Antibody variable domains against ferrous iron transport protein A

The target is ferrous iron transport protein A (FeoA) from Spirochaetota, a small protein associated with bacterial iron uptake.

Target sequence: MSLEALEKGKRAVVARIEGGLYAREKLLELGVVPGVPVRKLQGGRNGTVLVEVLGSQVMIGHGLAAKVMLG

The site includes a strand from Val13 to Ile17, a loop through Gly19 and Gly20, and a helix bearing Arg24, Glu25, Leu28 and Glu29. Next to these lies the nonpolar stretch Val33, Pro34 and Gly35.

The binder is an antibody Fv with a heavy chain (HC) and a light chain (LC). Residues are numbered sequentially along each chain, without an antibody numbering scheme. Binder residues carry HC or LC, and unlabelled residues are the target's.

Starting sequences: VH: EVQLVESGAEVKKPGSSVKVSCMASGGSFRLSIFSWVRQAPGQGLEWMGGILIIRGITNYAQKFQGRVTITADASTSTVYMELSSLRSEDTAVYYCARETDLYSDPTWTFGMGVWGQGTTVTVSS VL: QSALTQPASLSGSPGQSITISCSGSSSDVGSLILLSWYQQHPGKAPKLIIYDVSNRPSGVSDRLSGSKSGTTASLTISGLQAEDEADYYCSSLAGAFATVFGGGTKLTVL

A model of the two together, with the target as the first chain:
Amino acid sequence: MSLEALEKGKRAVVARIEGGLYAREKLLELGVVPGVPVRKLQGGRNGTVLVEVLGSQVMIGHGLAAKVMLG
Amino acid sequence: EVQLVESGAEVKKPGSSVKVSCMASGGSFRLSIFSWVRQAPGQGLEWMGGILIIRGITNYAQKFQGRVTITADASTSTVYMELSSLRSEDTAVYYCARETDLYSDPTWTFGMGVWGQGTTVTVSS
Amino acid sequence: QSALTQPASLSGSPGQSITISCSGSSSDVGSLILLSWYQQHPGKAPKLIIYDVSNRPSGVSDRLSGSKSGTTASLTISGLQAEDEADYYCSSLAGAFATVFGGGTKLTVL
Repeated sequence: MSLEALEKGKRAVVARIEGGLYAREKLLELGVVPGVPVRKLQGGRNGTVLVEVLGSQVMIGHGLAAKVMLG
Repeated sequence: EVQLVESGAEVKKPGSSVKVSCMASGGSFRLSIFSWVRQAPGQGLEWMGGILIIRGITNYAQKFQGRVTITADASTSTVYMELSSLRSEDTAVYYCARETDLYSDPTWTFGMGVWGQGTTVTVSS
Repeated sequence: QSALTQPASLSGSPGQSITISCSGSSSDVGSLILLSWYQQHPGKAPKLIIYDVSNRPSGVSDRLSGSKSGTTASLTISGLQAEDEADYYCSSLAGAFATVFGGGTKLTVL
């Protein structure tokens, strides 16, 4: 299950990133890395995903969120 | 090709502090998570804490909260662990370990895949 | 005293299969999140042999396999060899990149 598919309000842990170096660097800069818990705050249809990670709220593009696999 | 080299053995008195260094070579230091794990003689592994380098964010095991400090120096690719108020129970081998990094793991997942050689710290009066 | 319970010791004969268990408390760490296994030979640093329950890092023998059922994870070593004699630790995530280790299992090959 990807971060894109996670239900609003649910928590999960990042298990791995399925993407090239660009996706990994962008997600790393936001603190979205394997071993880190995330909570989905908002996610519109075809829009950005708002998540809580490491005490911050960050916006993640729909395409990047689809590459974040949850455990 | 990633290697972690730790500083040399230390002998300390109770009540003092120790600071162990862990120099990383290879890979991308900035894009890594490092952990410190200790092992007392004849005992199991014990996670002490870790640091996400790029964000400078640390997390510590509750047992060590208030006594352990983990820092990093990106200019030397070095992570440090300082343990204060030492007691004889702190006699152990102290390992640094690194999670998979962005460039060396095609699936980029969680696990302590690279370990230092260990630093023996002896606390005796 | 660990929130992950392993048998203190196990033994097996060359050529046999052996399974090492790792159980989390159902009230505390029963989820076994990003469950990993480490092998440690005497005098050496631990080595990651299984990550996320069942995945082997490059260079780890396919004789080693991992699984999970409910609150218990298992490491199975098939075709037991002398080099498998070591201490084995499971680990689970317990917070942002925070790890809890099991108490360890000494495996003896007789």

Each candidate is built on the best design so far, called the current lead, and compared with it. All structures, and all verdicts of stronger, weaker or unchanged binding, are computed rather than measured.

Q: Might a candidate with HC W108F and LC A96P be expected to bind more poorly than the starting design?

A: No; binding should be similar, so the start remains the current lead. HC Phe108 keeps tryptophan's backbone hydrogen bond with Ile17 and its packing against Ile17, Arg24, Leu28 and Pro34, losing only Val33. The smaller ring seems sufficient for this hydrophobic patch. LC Pro96 rests against Pro37 and Leu54, which alanine only grazes, and HC Arg30 gains a salt bridge with Glu25.

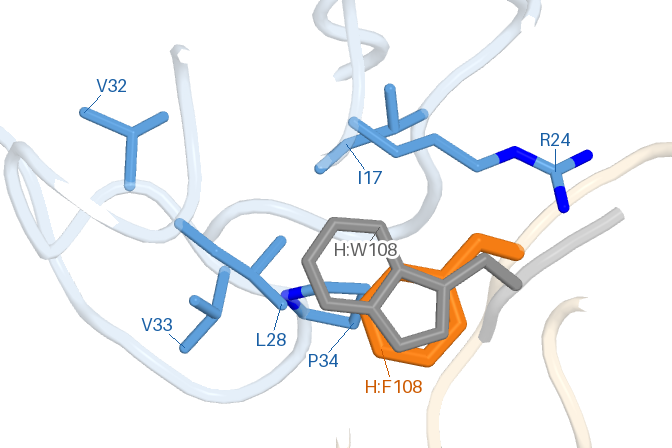
HC W108F among Ile17, Arg24, Leu28, Val33 and Pro34, with the old side chain gray, the new one orange and target residues blue. The close-ups each come from a single predicted structure, whose polar contacts are dashed; the description keeps to bonds found in a majority of the models.

Q: In short, what is the expected effect of HC I33Y with LC I33Y?

A: They are expected to diminish binding. HC Tyr33 loses isoleucine's faint contact with Val33 and Pro34, while LC Tyr33 leaves Val13 for Gly71. Although LC Phe97 gains packing, HC Thr109 loses its hydrogen bond to the Ala15 backbone. Two bulky rings may be more than this fit can accommodate.

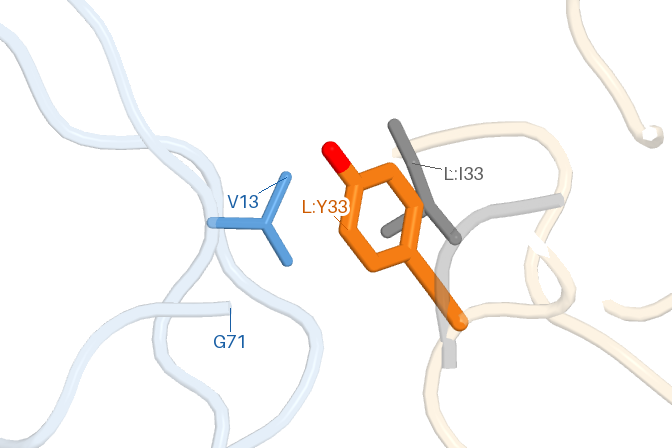
LC I33Y with Val13 and Gly71.

Q: Claim: a candidate with HC I33L and LC A96V binds about as well as the current lead. True or false?

A: True, by prediction, and neither change is kept. HC Leu33 stays at the fringe of Pro34, and LC Val96 now packs against Pro37. HC Thr107 and LC Asp52 also reach Arg16, the latter through a salt bridge, but the added contacts bring no evident advantage.

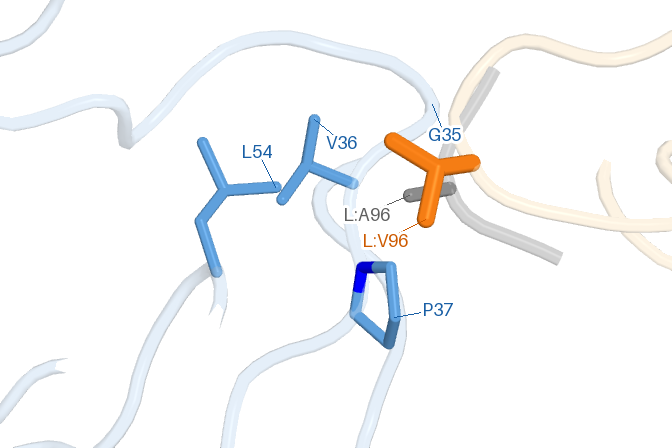
LC A96V near Gly35, Val36, Pro37 and Leu54.

Q: Might LC I33V with LC F97H be expected to weaken binding?

A: Yes, poorer binding is expected. LC Val33 still covers Val13, but LC His97 lacks the backbone hydrogen bond that phenylalanine makes with Gly35. Histidine offers the same backbone atoms, so its more polar ring may leave the loop less well seated on this nonpolar surface.

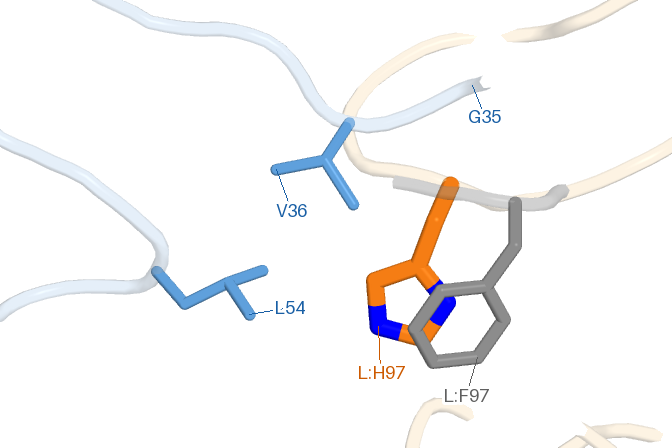
LC F97H beside Gly35, Val36 and Leu54.

Q: What should HC T109K and LC L34F together do to binding?

A: They are predicted to reduce it. HC Lys109 gives up threonine's hydrogen bond to the Ala15 backbone and finds no stable partner. LC Phe34 keeps Ala15 but trades Val13 for Gly35. LC Leu93 also loses Val13, and LC Phe97 its bond with Gly35, suggesting that the larger side chains disturb their neighbours.

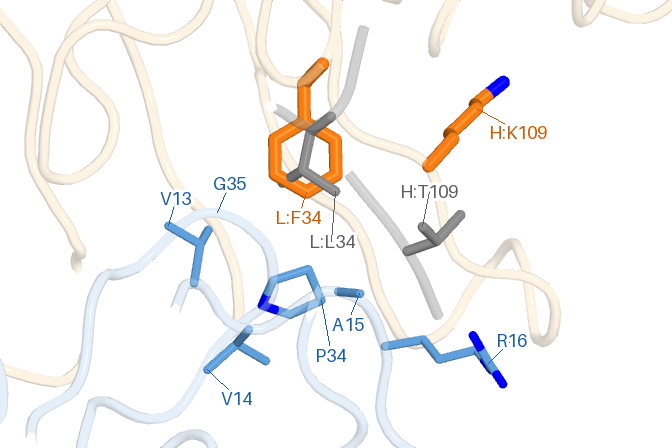
LC L34F and HC T109K along Val13 to Arg16, Pro34 and Gly35.

Q: Claim: HC R55K with HC W108F leaves binding about the same. True or false?

A: False; this candidate is predicted to bind better and becomes the current lead. HC Phe108 retains all of tryptophan's contacts, including Val33. HC Lys55 loses arginine's hydrogen bond to the Leu30 backbone and only brushes Leu28 and Glu29. The contacts do not explain the gain, and neither change is tested alone.

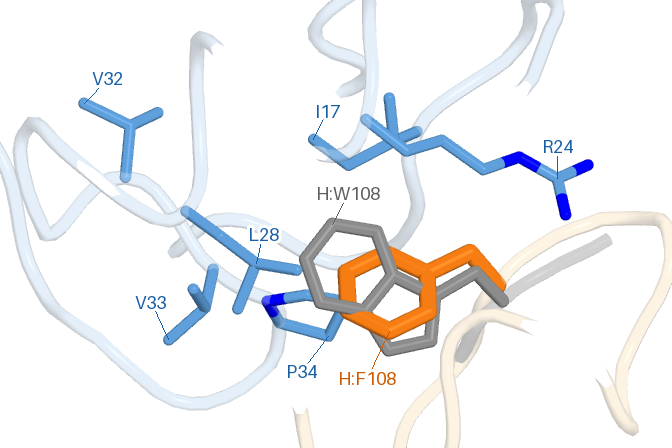
HC W108F with Ile17, Arg24, Leu28, Val33 and Pro34.

Q: Might a candidate with HC T109V, HC F110L and LC L34F be expected to bind more poorly?

A: Yes, it should bind less well. HC Val109 packs on Arg16 and Pro34, which threonine only skims in this lead, but HC Leu110 loses Gly35 and LC Phe34 loses both Val13 and Ala15. The HC Pro106 backbone bond to Arg24 also goes. Both candidates with LC Phe34 lose Val13 packing, hinting that the ring suits this strand poorly.

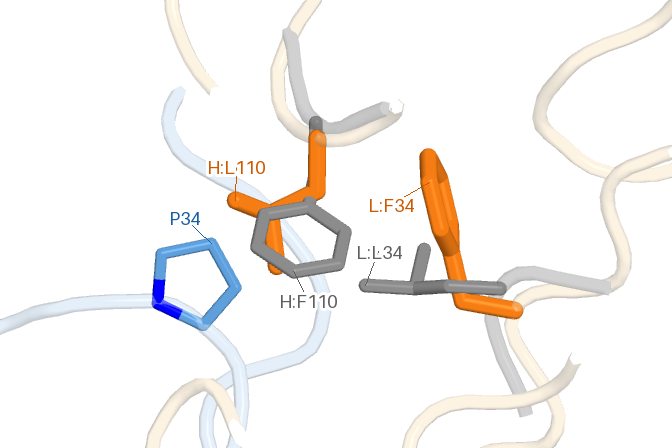
LC L34F and HC F110L with Pro34, the old binder laid onto the new pose.

Q: Briefly, what is the expected effect of HC P106D, HC F110L and LC A96P?

A: They are expected to enhance binding, and all three enter the current lead. HC Pro106 hydrogen-bonds to Arg24 through its backbone, whereas HC Asp106 lies against Gly19 and bonds backbone to backbone with it. Proline has no amide hydrogen to donate, so replacing it may help this pairing.

HC Leu110 keeps Pro34 but not Gly35, and LC Pro96 stays peripheral. HC Lys55 settles against Glu29 and Gly31, while HC Leu102 releases Arg24 and HC Ile57 releases Leu54. No single change can be given the credit.

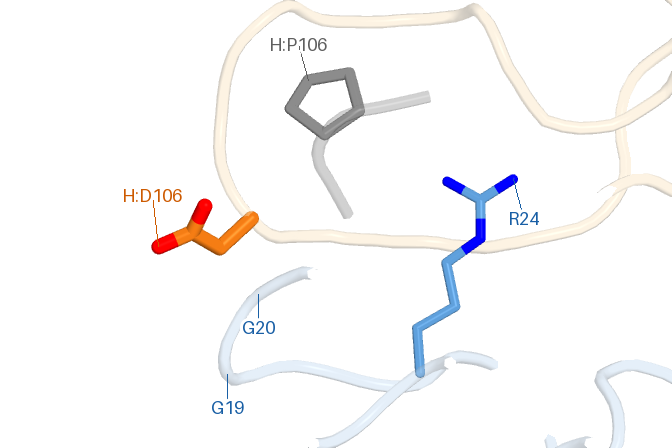
HC P106D with Gly19, Gly20 and Arg24.

Q: Claim: a candidate with HC L31I and HC T109V matches the current lead. True or false?

A: False; it is modelled to bind worse. HC Ile31 gains a backbone hydrogen bond to Arg24 but loses leucine's packing on Leu28. HC Val109 still touches Arg16 but drops the bond to Ala15. Valine resembles threonine in shape yet lacks its hydroxyl, which plausibly matters beside an exposed backbone.

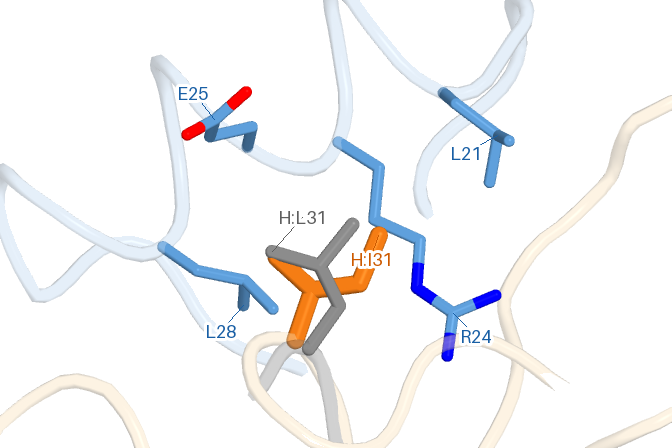
HC L31I facing Leu21, Arg24, Glu25 and Leu28.

Q: Might HC F34I with LC I33Y be expected to impair binding?

A: No; binding should be similar, and the current lead stays. HC position 34 has no lasting target contact with either side chain. LC Tyr33 only grazes Val13 and Gly71, and HC Lys55 loses Gly31. Close packing on Val13 from LC position 33 appears dispensable here.

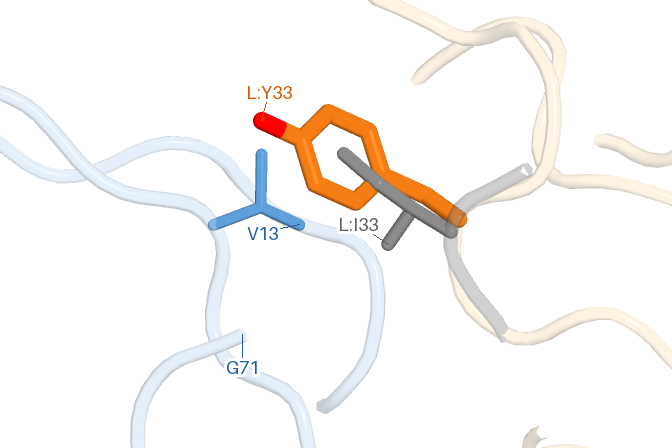
LC I33Y near Val13 and Gly71.

Q: What is the expected effect of combining HC L31I, HC I54F and HC D106G?

A: They are expected to diminish binding greatly. HC Ile31 loses Arg24, HC Phe54 loses Leu28, and HC Gly106 loses both the packing and the backbone bond with Gly19. The salt bridge from HC Arg30 to Glu29 also disappears. Loosening the helix and the glycine loop at once may account for the size of the drop.

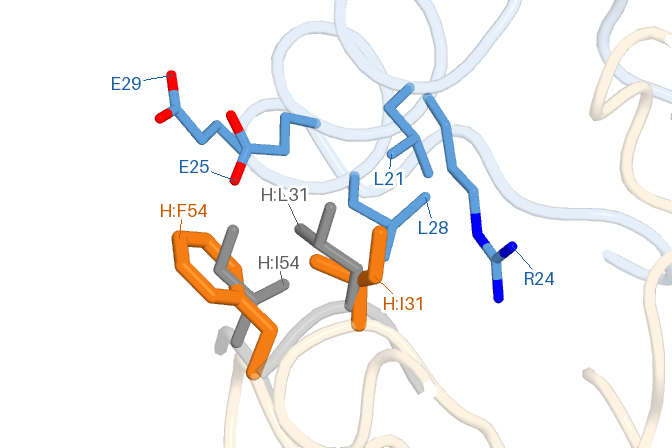
HC L31I and HC I54F along Leu21, Arg24, Glu25, Leu28 and Glu29.

Q: Claim: HC I33R, HC T100S and HC T109K together preserve binding. True or false?

A: False; predicted binding is far worse. HC Arg33 swaps isoleucine's packing on Val33 for a hydrogen bond to the Pro34 backbone, bringing a charge to a nonpolar patch. HC Lys109 loses the Ala15 bond and lies against the like-charged Arg16. Either could be costly. HC position 100 stays clear of the target.

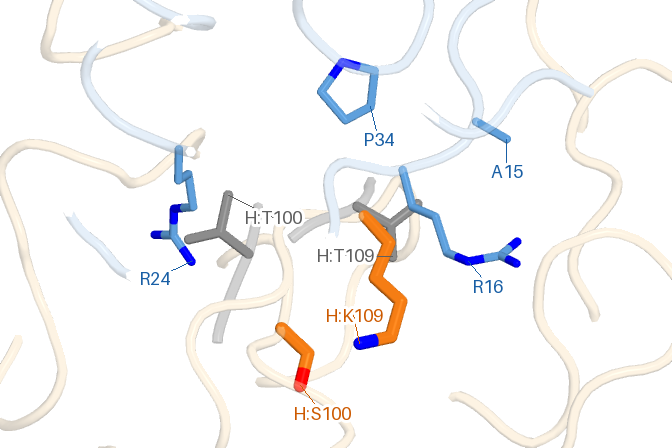
HC T109K and HC T100S with Ala15, Arg16, Arg24 and Pro34.

Q: Might a candidate with HC K55F and HC L110I be expected to bind more poorly?

A: Yes, weaker binding is expected. In this lead HC Lys55 hydrogen-bonds to the Glu29 backbone and packs on Glu29 and Gly31, whereas HC Phe55 keeps only the Glu29 packing. An uncharged ring with no donor probably suits this acidic helix end less well. HC Ile110 touches Pro34 as leucine does.

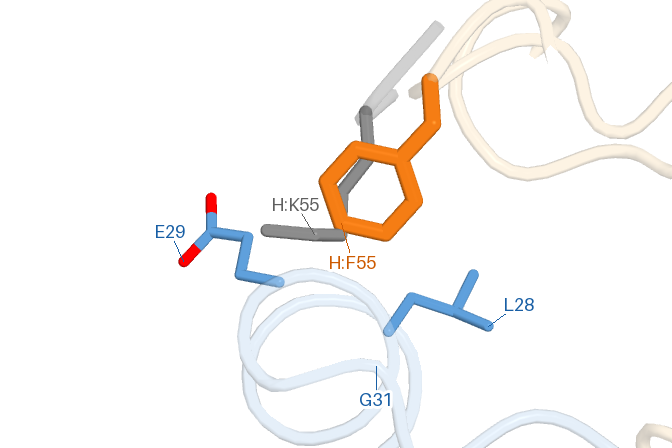
HC K55F beside Leu28, Glu29 and Gly31.

Q: How should HC F108W with HC L110F affect binding?

A: They are predicted to lower it. Both restore starting residues. HC Trp108 adds Val33 to its contacts and HC Phe110 keeps Pro34, but HC Thr109, between them, loses its packing on Arg16. The larger pair may crowd the loop, though the contacts show little else.

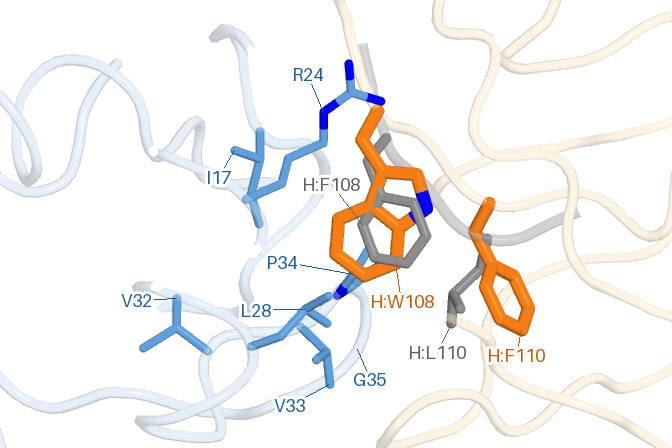
HC F108W and HC L110F with Ile17, Arg24, Leu28 and Val32 to Gly35.

Q: Claim: a candidate with HC F108W, LC L93E and LC F97N binds about as well as the current lead. True or false?

A: False; it is computed to bind far worse. HC Trp108 again adds Val33, but HC Leu52 loses that residue. LC Glu93 gives up leucine's packing on Gly35, and LC Asn97 loses even phenylalanine's light contact with Pro34 and Gly35. Charged or polar groups seem ill matched to this nonpolar surface.

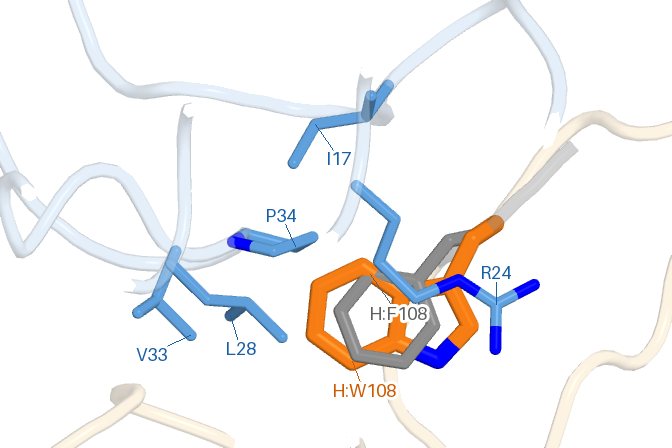
HC F108W among Ile17, Arg24, Leu28, Val33 and Pro34.

Q: Might HC T100G with LC P96A be expected to weaken binding?

A: No; this candidate should bind better, and it becomes the current lead. HC position 100 has no stable target contact before or after, and LC Ala96 only skims Gly35 and Val36. Next door, however, LC Phe97 regains its backbone hydrogen bond with Gly35. The benefit may come indirectly from loop shape, through either change.

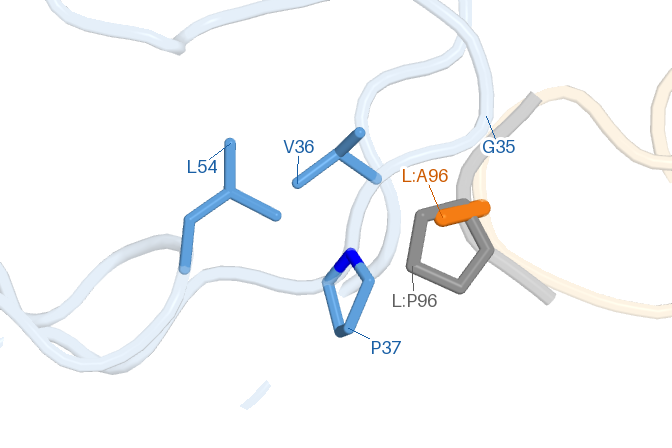
LC P96A near Gly35, Val36, Pro37 and Leu54.

Q: What is the expected effect of LC I33Y with LC A96P?

A: They are expected to have essentially no effect, and neither is kept. LC Tyr33 packs on Val13 as isoleucine does, and LC Pro96 remains marginal. HC Leu31 gains Leu21, while HC Leu52 loses Val33, HC Lys55 loses Gly31 and LC Phe97 loses its Gly35 bond. That bond therefore cannot by itself decide the outcome.

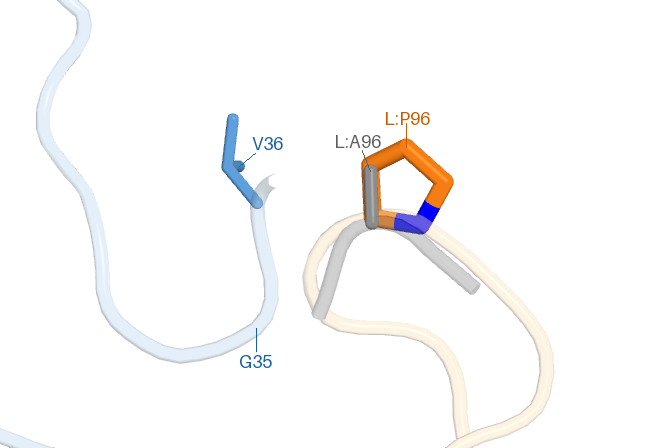
LC A96P beside Gly35 and Val36.

Q: Claim: LC L34M with LC G95D leaves binding about unchanged. True or false?

A: False; poorer binding is predicted. LC Met34 keeps leucine's contact with Ala15, and LC Asp95, like glycine, hardly reaches Gly35. LC Phe97 again loses its backbone bond. Aspartate may restrict the loop or add an unwelcome charge, but the contacts leave the cause uncertain.

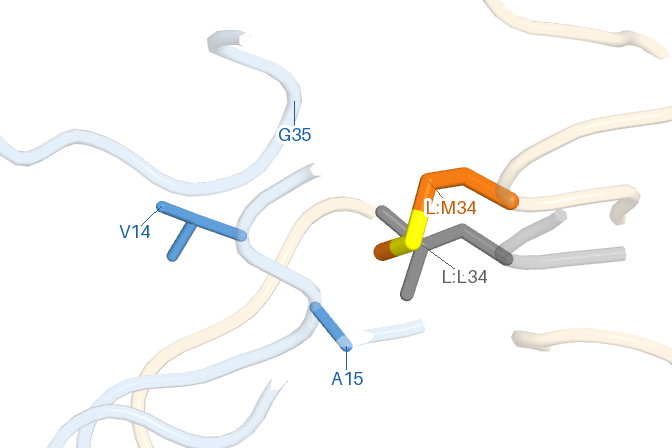
LC L34M with Val14, Ala15 and Gly35.

The best design overall carries HC R55K, T100G, P106D, W108F and F110L, with the LC back at its starting sequence. It is predicted to bind far better than the start, and its modelled interface is a confident one.

Final sequences: VH: EVQLVESGAEVKKPGSSVKVSCMASGGSFRLSIFSWVRQAPGQGLEWMGGILIIKGITNYAQKFQGRVTITADASTSTVYMELSSLRSEDTAVYYCAREGDLYSDDTFTLGMGVWGQGTTVTVSS VL: QSALTQPASLSGSPGQSITISCSGSSSDVGSLILLSWYQQHPGKAPKLIIYDVSNRPSGVSDRLSGSKSGTTASLTISGLQAEDEADYYCSSLAGAFATVFGGGTKLTVL

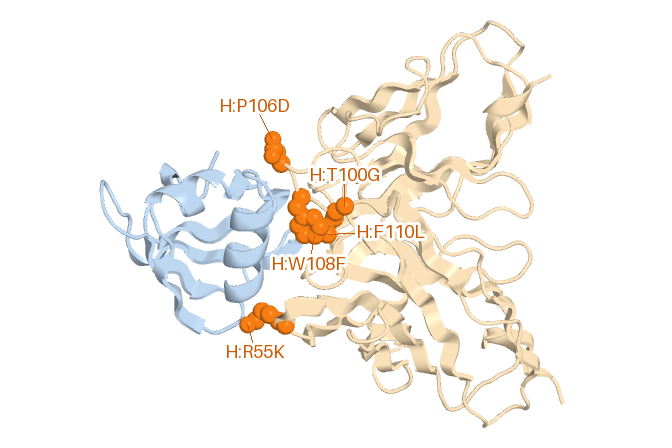
The whole final complex, with the target pale blue, the binder pale orange and side chains that differ from the start as orange spheres.

What the predictions favor is a third HC loop that follows the target's exposed backbone. HC Asp106 pairs with Gly19 and Gly20, HC Phe108 with Ile17, and HC Thr109 bonds to Ala15. Position 108 suits an aromatic ring spanning Ile17, Arg24, Leu28 and Pro34, with phenylalanine preferred when HC Leu110 covers Pro34. Position 109 suits a small hydroxyl side chain, since every candidate with valine or lysine there fares worse, though always alongside other changes.

Around the helix and Val33, the predictions favor aliphatic side chains at HC 31, 33, 52 and 54, with HC Arg30 and HC Lys55 facing the glutamates. On the LC they favor Leu34 against Ala15, and Leu93 and Phe97 beside Gly35, while positions 33 and 96 are more tolerant.

They argue against tyrosine or arginine at HC 33, phenylalanine at HC 55 or LC 34, and polar or acidic replacements at LC 93, 95 and 97. Because the changes come in groups, each of these preferences is an inference.